# An antibody Fv against a Blautia heavy-metal-associated domain

The target was a heavy-metal-associated domain-containing protein from Blautia sp., possibly just one domain of it.

Target sequence: NKTLVKVTVNVEGMMCGHCEAHVNKAIQAAFGAEDVVSSHENGTTVFSVPEKVDEAKVEEVIKEAGYEFKGITQE

Starting binder: VH: QVQLQQPGAELVKPGASVKLSCKASGYTFTKDVAHWVKQRPGRGLEWIGRINTAKGKTAYNEKFKSKATLTVDKPSSTAYMALSSLTSADSAVYYCARALHDEYYVLHYWGQGTTLTVSS VL: QAVVTQESALTTSPGETVTLTCRSSTGAIKDFNPVNWVQEKPDHLFTGLIGGMFERIPGVPARFSGSLIGDKAALTITGGQTEDEAIYFCALMRNGLLVFGGGTKLTVL

Here is the predicted structure of the unmutated complex.
């Protein structure tokens, strides 16, 4: 079973690779994910976890890191 | 040398509107962010909002959403803040601050401020 | 809504090192939080010092440095000079919005 859940977060306010690294660190710290990829050009942060995450917690993590949460999809 | 030019003073009557300007020189404004900040004596600094000069996208402090409108004129490298329905509470020094592309949330350069006086 | 707290006043002497702090009411400040430091000198002269927590803005004297100390952002002036007498503000970004601290008045005697 491919038990990993792909989480895609829509994030605004990332303007450069520096911002991407900061969001990656925030997500890694909160959820333990090691494969976090943020793209300021796409406005997304993508990571994989063994089971679905609490979407309200993701929203708070993004906001506390300084950026705007604009949506989330978990597959 | 980067310079942000703001008018030194504006005197307006209650109920009127004013459009404050912030003209940049010393580099091209195609990829920066203009921030606006209010300072009243004893009240510290209040962030009003920002505008992305390339795309015109804005973000506002909720307190100022009905008061301030941010725009930009790219050919003249000038950012504007319009303040409406002025009252004495709007009397303050208003600063623009500019951030370069790579660190849009950073307040790199500051204008010297416009002192706005709202008086009958 | 976040409240950003700074010391109201600090006193130092020329040649001494002083550290100003910046705390957020919503939680601990982390090394990945974007924190600005700005200096206000008399007659409303504002100068950016530090952006993104650690990065000195080009042209800012090397005696100014930004850091994280515990759960607070910090601005350290190493070997302070009389011209460093000023008010220092931090600004924290949360949810795409900037929040200024109340400012620290630094006196150099």
């Amino acid at each position: 079973n491919k038990t990993l859940v792909k989480v895609t977060v829509n994030v605004e306010g990332m303007m450069c690779g520096h911002c991407e690294a900061h969001v990656n660190k925030a997500i890694q710290a909160a959820f333990g994910a090691e494969d976090v990829v943020s793209s300021h050009e796409n406005g997304t942060t993508v990571f994989s976890v063994p089971e679905k995450v609490d979407e309200a917690k993701v929203e708070e993590v993004i906001k506390e890191a300084g950026y705007e949460f604009k949506g989330i999809t978990q597959e | 040398q980067v310079q942000l030019q703001q008018p030194g003073a504006e005197l307006v009557k209650p109920g009127a509107s004013v459009k404050l300007s912030c003209k940049a020189s010393g580099y091209t404004f195609t990829k920066d962010v203009a921030h606006w900040v209010k300072q009243r004596p004893g009240r510290g600094l209040e962030w009003i909002g920002r505008i992305n000069t390339a795309k015109g996208k804005t973000a506002y402090n909720e307190k100022f959403k009905s008061k301030a409108t941010l725009t930009v004129d790219k050919p003249s490298s000038t950012a504007y803040m319009a303040l409406s329905s002025l009252t004495s509470a709007d009397s303050a020094v208003y600063y623009c601050a500019r951030a370069l592309h790579d660190e849009y949330y950073v307040l790199h350069y500051w204008g010297q401020g416009t002192t706005l006086t709202v008086s009958s | 809504q976040a409240v950003v707290t700074q010391e109201s006043a600090l006193t130092t002497s020329p040649g001494e090192t002083v550290t100003l702090t910046c705390r957020s009411s919503t939680g601990a400040i982390k090394d990945f939080n974007p924190v600005n430091w700005v200096q206000e000198k008399p007659d409303h002269l504002f100068t950016g010092l530090i952006g993104g927590m650690f990065e000195r803005i080009p042209g800012v004297p090397a005696r100014f440095s930004g850091s994280l100390i515990g759960d607070k952002a910090a601005l350290t002036i190493t070997g302070g000079q009389t011209e460093d007498e000023a008010i220092y503000f931090c600004a924290l970004m949360r949810n795409g919005l900037l929040v200024f601290g109340g400012g620290t008045k630094l006196t150099v005697l």

The site on the target spanned two helices, one bearing His18, His22, Lys25 and Ala26, the other Lys63 and Glu64. Beside them lay the loops containing Met15 and Gly66. Numbering is sequential along each chain and follows no antibody scheme. All structures and outcomes here were computed, and none came from an experiment.

## The Met15 loop and the helices

The first variant swapped heavy-chain Tyr104 to Trp in CDR-H3 and light-chain Pro34 to Phe in CDR-L1. The tyrosine had rested on target Met15, while the proline grazed Ala65 and Tyr67. With these swaps, the binder was expected to bind about as tightly as the start, which was retained. Trp104 kept Met15 and hydrogen-bonded to the target's Gly13 backbone, and Phe34 reached His18, His22 and Tyr67. The added contacts brought no evident benefit.

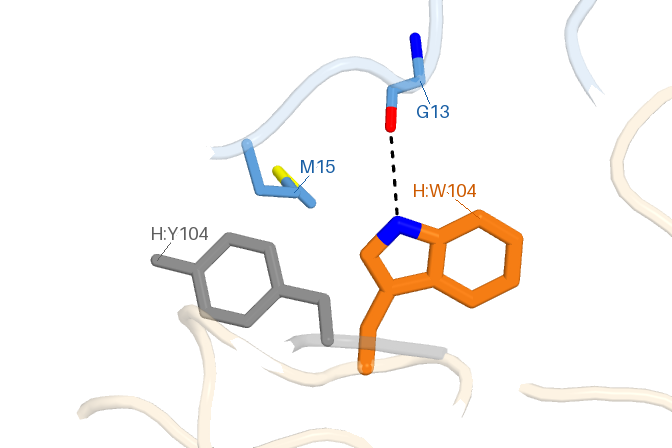
Heavy-chain Tyr104 (gray) to Trp (orange), with target Gly13 and Met15 in blue. Throughout, dashed lines are the polar contacts of just the one model drawn; the description keeps to bonds found in a majority of the models.

Next came light-chain Asn33 to Tyr and, in CDR-L3, Arg94 to Pro. Both had held target Glu64, the asparagine by a hydrogen bond to its backbone, the arginine by packing and a salt bridge. I read the prediction as a large loss for binding. No reliable pose emerged, perhaps because both holds on Glu64 were disturbed together.

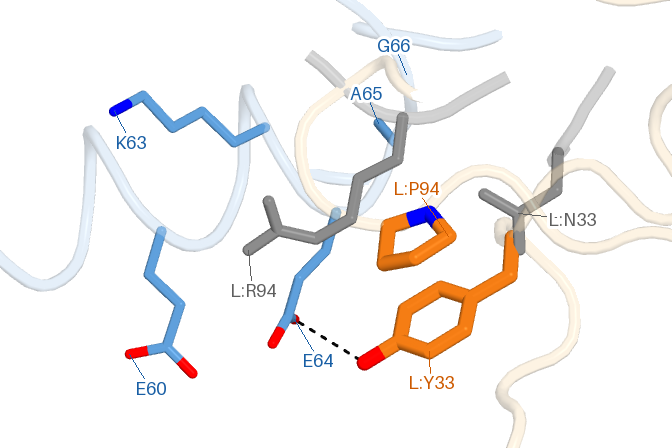
Light-chain Arg94 to Pro and Asn33 to Tyr, near target Lys63, Glu64 and Ala65.

Light-chain Phe32 to Tyr was then paired with light-chain Arg94 to Tyr, changing a ring lying on target Lys25 and Ala26 and the salt-bridge partner of Glu64. Predicted affinity rose, making this the best design so far. Tyr32 kept the same packing, and Tyr94 lay against target Lys63 and Glu64. The salt bridge appeared dispensable, possibly because a ring can cover the aliphatic stems of charged residues, though either swap could have supplied the gain.

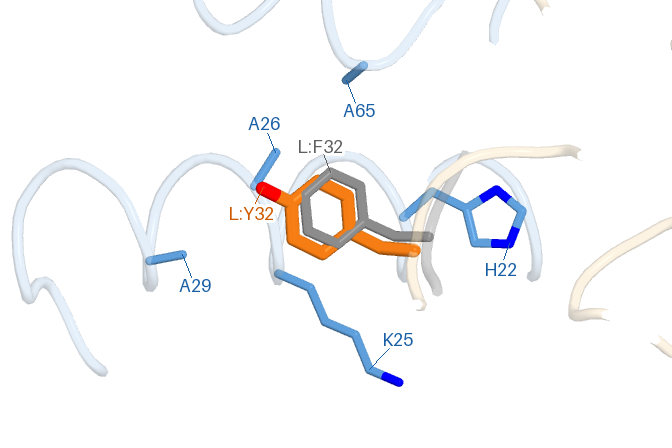
Light-chain Phe32 to Tyr, beside target His22, Lys25 and Ala26.

On that background came light-chain Tyr32 to Gln and Gly96 to Leu. The ring had covered target Lys25 and Ala26, and the glycine shared a backbone hydrogen bond with Gly66. Modelled binding deteriorated sharply, leaving no convincing pose. I suspected poorer packing by the polar glutamine, or crowding of the backbone pairing by leucine.

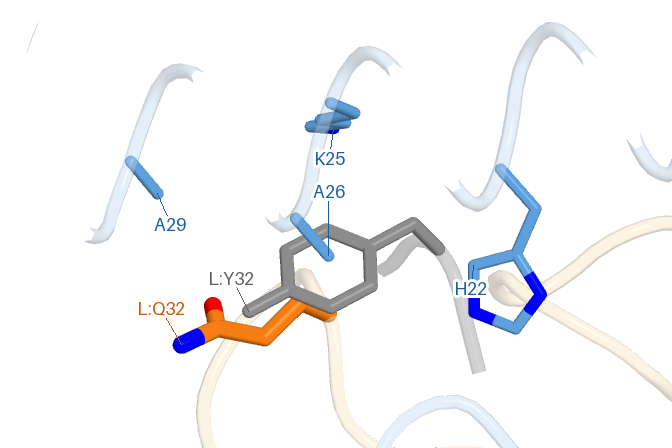
Light-chain Tyr32 to Gln, beside target His22, Lys25 and Ala26.

## Around Lys63 and the target's histidines

Light-chain Met53 to His, in CDR-L2, accompanied light-chain Asn95 to Phe. The methionine had touched target His22, while the asparagine leaned on Lys63 and bonded to it backbone to backbone. This variant was expected to bind far less tightly than the best design so far, and could not be placed with confidence. A bulky ring may have distorted CDR-L3, although the histidine could also have been responsible.

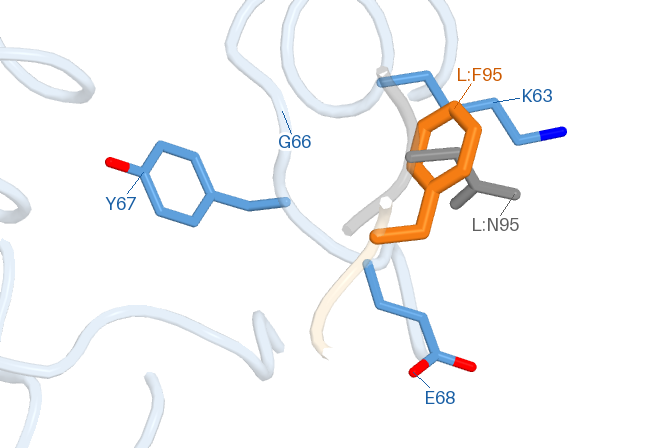
Light-chain Asn95 to Phe, near target Lys63, Gly66 and Tyr67.

The next swaps were heavy-chain Tyr104 to Asn and light-chain Tyr32 to Met. In the best design so far, Tyr104 bonded to the target's Gly13 backbone and touched Gly13, Met15, Cys19 and Tyr67, while Tyr32 covered Lys25 and Ala26. To my eye the prediction was a non-event for binding, and neither swap was kept. Asn104 preserved the hydrogen bond and the Met15 contact, and Met32 kept its packing and added a backbone hydrogen bond with target His22. New contacts elsewhere, including a salt bridge from light-chain Lys30 to target Glu64, may have offset the missing rings.

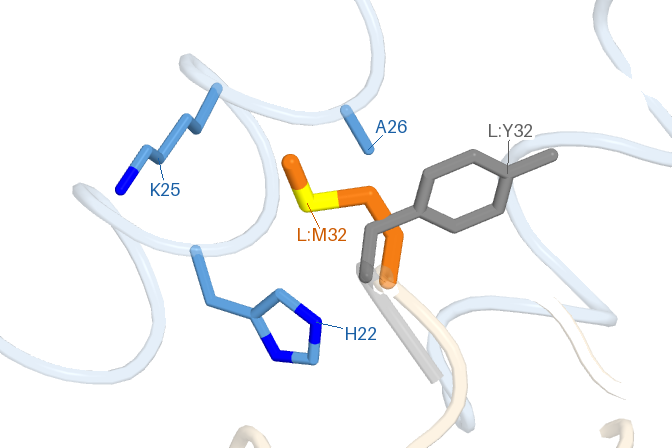
Light-chain Tyr32 to Met near target His22, Lys25 and Ala26, with the old binder laid onto the new pose.

Heavy-chain Glu103 to His came with light-chain Asn95 to Tyr. The glutamate had touched and hydrogen-bonded to target His18, and the asparagine paired with the Lys63 backbone. Computed affinity fell far below that of the best design so far, with no trustworthy pose. This again suggested that light-chain position 95 disliked rings, without isolating it.

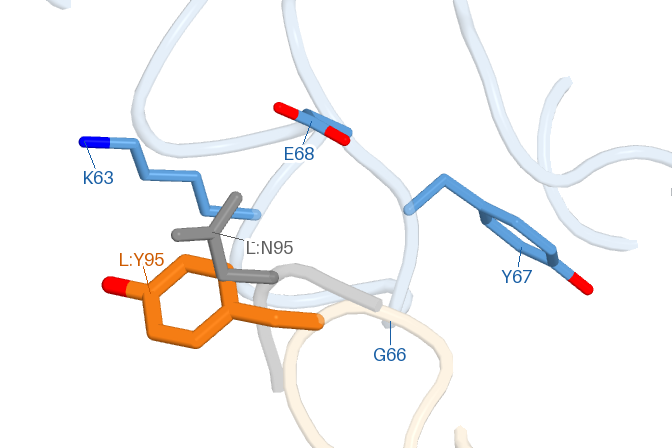
Light-chain Asn95 to Tyr, near target Lys63, Gly66 and Tyr67.

## The Gly66 loop and its neighbours

Heavy-chain Asn52 to Met, in CDR-H2, was combined with light-chain Gly96 to Asn. The old residues had met target Met15 and the Gly66 backbone, respectively. Predicted binding improved, and this became the best design so far. Both contacts survived, although heavy-chain Val33 left Met15 and heavy-chain Glu103 lost its hydrogen bond to His18. Methionine may have been a better hydrophobic partner for Met15. Asparagine, unlike leucine, readily adopts some backbone conformations typical of glycine, which might explain its acceptance.

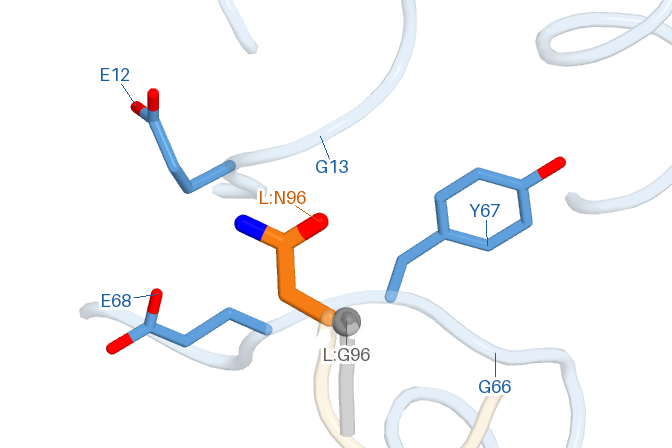
Light-chain Gly96 to Asn, near target Glu12, Gly66 and Tyr67.

From there, heavy-chain Met52 to Asp and light-chain Met93 to Leu replaced side chains resting on target Met15 and Gly66, respectively. The binder was expected to hold about as tightly, so the best design so far stood. Asp52 still touched Met15, and Leu93 covered both Gly66 and Tyr67. The swaps could have been neutral individually or have cancelled out.

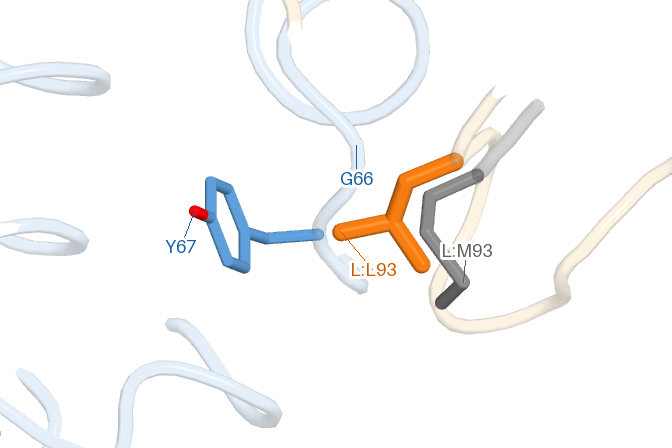
Light-chain Met93 to Leu, beside target Gly66 and Tyr67.

Light-chain Tyr32 to Leu and Asn33 to Glu altered the ring on target Lys25 and Ala26 and the amide bonded to the Glu64 backbone. I took the prediction as a heavy loss for binding, and no dependable pose was found. Charged glutamate cannot donate a hydrogen bond as asparagine can, and it may also have been repelled by Glu64.

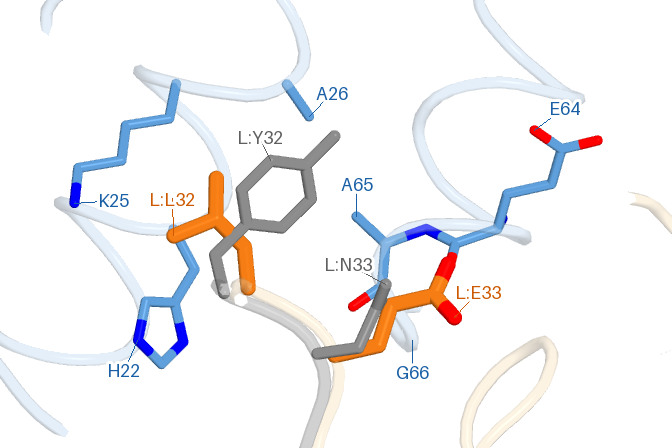
Light-chain Tyr32 to Leu and Asn33 to Glu near target Lys25, Ala26 and Glu64, with the variant laid onto the earlier design's pose.

Another variant made light-chain Met93 to Glu and Tyr94 to Trp swaps, where the methionine had touched target Gly66 and the tyrosine Lys63 and Glu64. Modelled affinity dropped steeply, and the pose was uncertain. Burying a carboxylate against the loop could have been costly, as could fitting the larger indole.

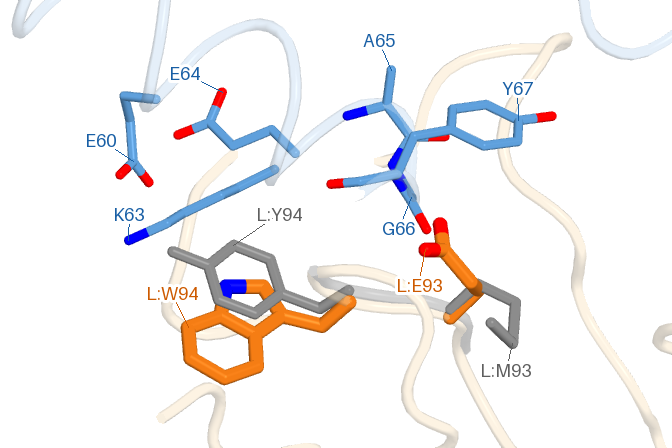
Light-chain Tyr94 to Trp and Met93 to Glu near target Lys63, Glu64 and Gly66, with the variant laid onto the earlier design's pose.

Light-chain Met93 to Leu returned alongside light-chain Pro34 to Ile. The methionine had lain on target Gly66, and the proline only brushed Ala65. Computed binding improved greatly, giving a new best design so far. Ile34 packed against target His22, and Leu93 against Gly66 and Tyr67. In the heavy chain, Arg50 gained contact with target Met15 and Tyr104 with Cys16, while Tyr105 took over the Gly13 hydrogen bond from Tyr104. The branched hydrophobic side chains probably seated the whole Fv better. Since leucine's earlier appearance involved another swap, I could not credit isoleucine alone.

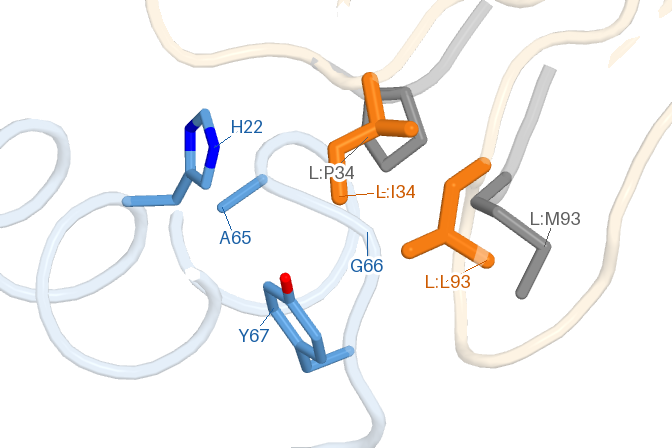
Light-chain Met93 to Leu and Pro34 to Ile, with target His22, Ala65, Gly66 and Tyr67.

## CDR-H3 and the Glu64 patch

Heavy-chain Tyr104 to Gln and light-chain Tyr94 to Pro followed. The first ring had covered target Met15 and Cys16, the second Lys63 and Glu64. With these swaps, the binder was expected to bind much less tightly. The pose shifted, with Gln104 bonding to the Gly13 backbone, Pro94 finding no lasting contact, and heavy-chain Arg50 and Tyr105 leaving Met15. Both variants with Pro94 had now fared badly, suggesting that proline did not suit this part of CDR-L3.

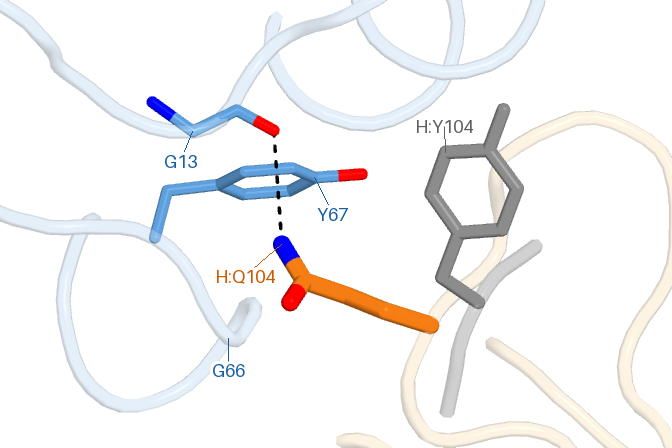
Heavy-chain Tyr104 to Gln near target Gly13, Gly66 and Tyr67, with the old binder laid onto the new pose.

Heavy-chain Asp102 to Met and Tyr104 to Thr changed a residue with a backbone hydrogen bond to target His18 and the ring over Met15 and Cys16. As I saw it, this was a predicted loss for binding. Met102 only skimmed target Cys16, Gly17 and His18, Thr104 retained just Met15, and light-chain Asn95 lost a backbone bond to Gly66. A looser CDR-H3 may have unsettled the light chain too.

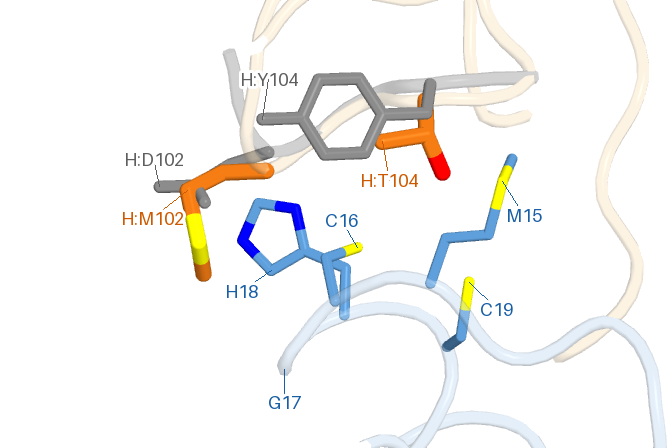
Heavy-chain Tyr104 to Thr and Asp102 to Met, near target Met15, Cys16 and His18.

Heavy-chain Glu103 to Arg went in with heavy-chain Tyr105 to Ala. The glutamate had scarcely reached target His18, whereas the tyrosine bonded to the Gly13 backbone and lay on Met15 and Cys19. Predicted affinity fell relative to the best design so far. Arg103 stayed peripheral, Ala105 made no stable contact, and other links to Met15, Cys16 and Gly66 disappeared. The missing ring seemed the likelier cause.

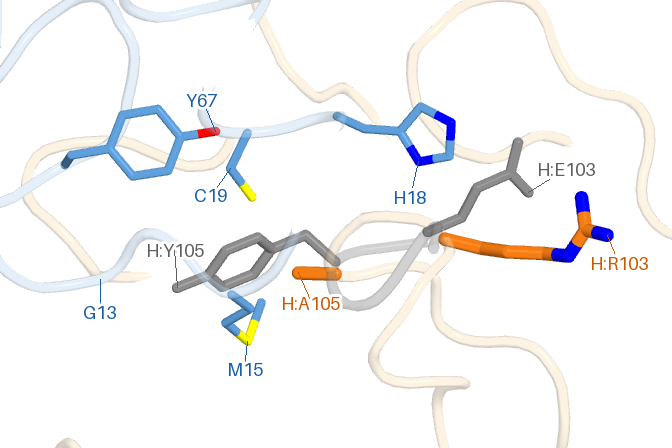
Heavy-chain Tyr105 to Ala and Glu103 to Arg, near target Gly13, Met15, His18 and Cys19.

Light-chain Thr26 to Lys and Tyr94 to Asn replaced a hydrogen-bond partner of target Glu64 and the ring across Lys63 and Glu64. Modelled binding deteriorated. Lys26 touched Glu64 without forming a salt bridge, and Asn94 made only glancing contacts. Apparently, an opposite charge nearby did not make up for the lost bond and packing.

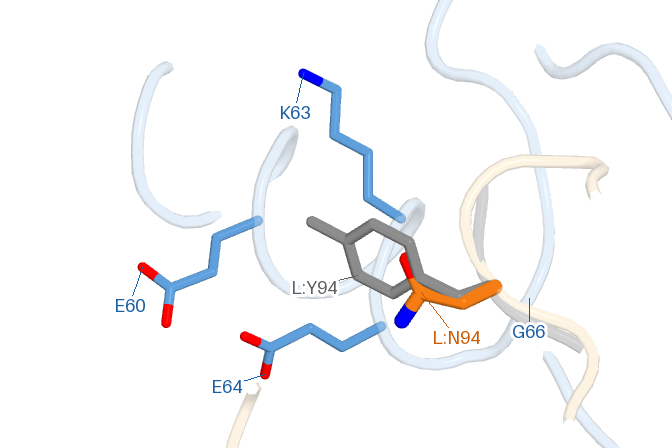
Light-chain Tyr94 to Asn, near target Lys63, Glu64 and Gly66.

## The whole interface

The overall best design carried heavy-chain Asn52 to Met, with light-chain Phe32 to Tyr, Pro34 to Ile, Met93 to Leu, Arg94 to Tyr and Gly96 to Asn. It was predicted to bind far better than the start, through a confidently modelled interface.

Final binder: VH: QVQLQQPGAELVKPGASVKLSCKASGYTFTKDVAHWVKQRPGRGLEWIGRIMTAKGKTAYNEKFKSKATLTVDKPSSTAYMALSSLTSADSAVYYCARALHDEYYVLHYWGQGTTLTVSS VL: QAVVTQESALTTSPGETVTLTCRSSTGAIKDYNIVNWVQEKPDHLFTGLIGGMFERIPGVPARFSGSLIGDKAALTITGGQTEDEAIYFCALLYNNLLVFGGGTKLTVL

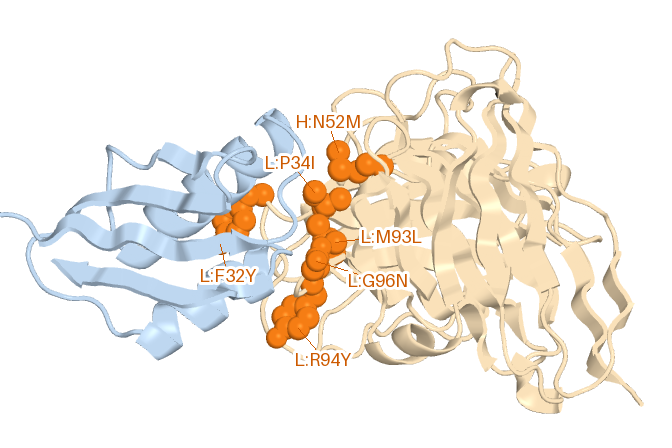
The final complex, with the target pale blue, the binder pale orange and side chains that differ from the start as orange spheres.

The predictions favored surrounding target Met15 with heavy-chain Val33, Arg50, Met52, Tyr104 and Tyr105, flanked by heavy-chain Lys57 on target Glu12 and Asp102 on target His18. In the light chain, they favored branched hydrophobic residues at 34 and 93, facing His22 and the Gly66 loop, and tyrosines at 32 and 94 across the helices. Small polar residues completed that side, with Thr26 and Asn33 bonding to target Glu64, and Asn95 and Asn96 pairing with the target backbone.

Because every swap had a partner, the cautions remained tentative. The predictions argued against light-chain variants with Asn33 replaced, glutamate at 93, proline at 94, rings at 95 or leucine at 96, and against trimming heavy-chain Tyr105. Overall, they favored closer hydrophobic packing that left the hydrogen bonds to the target backbone intact.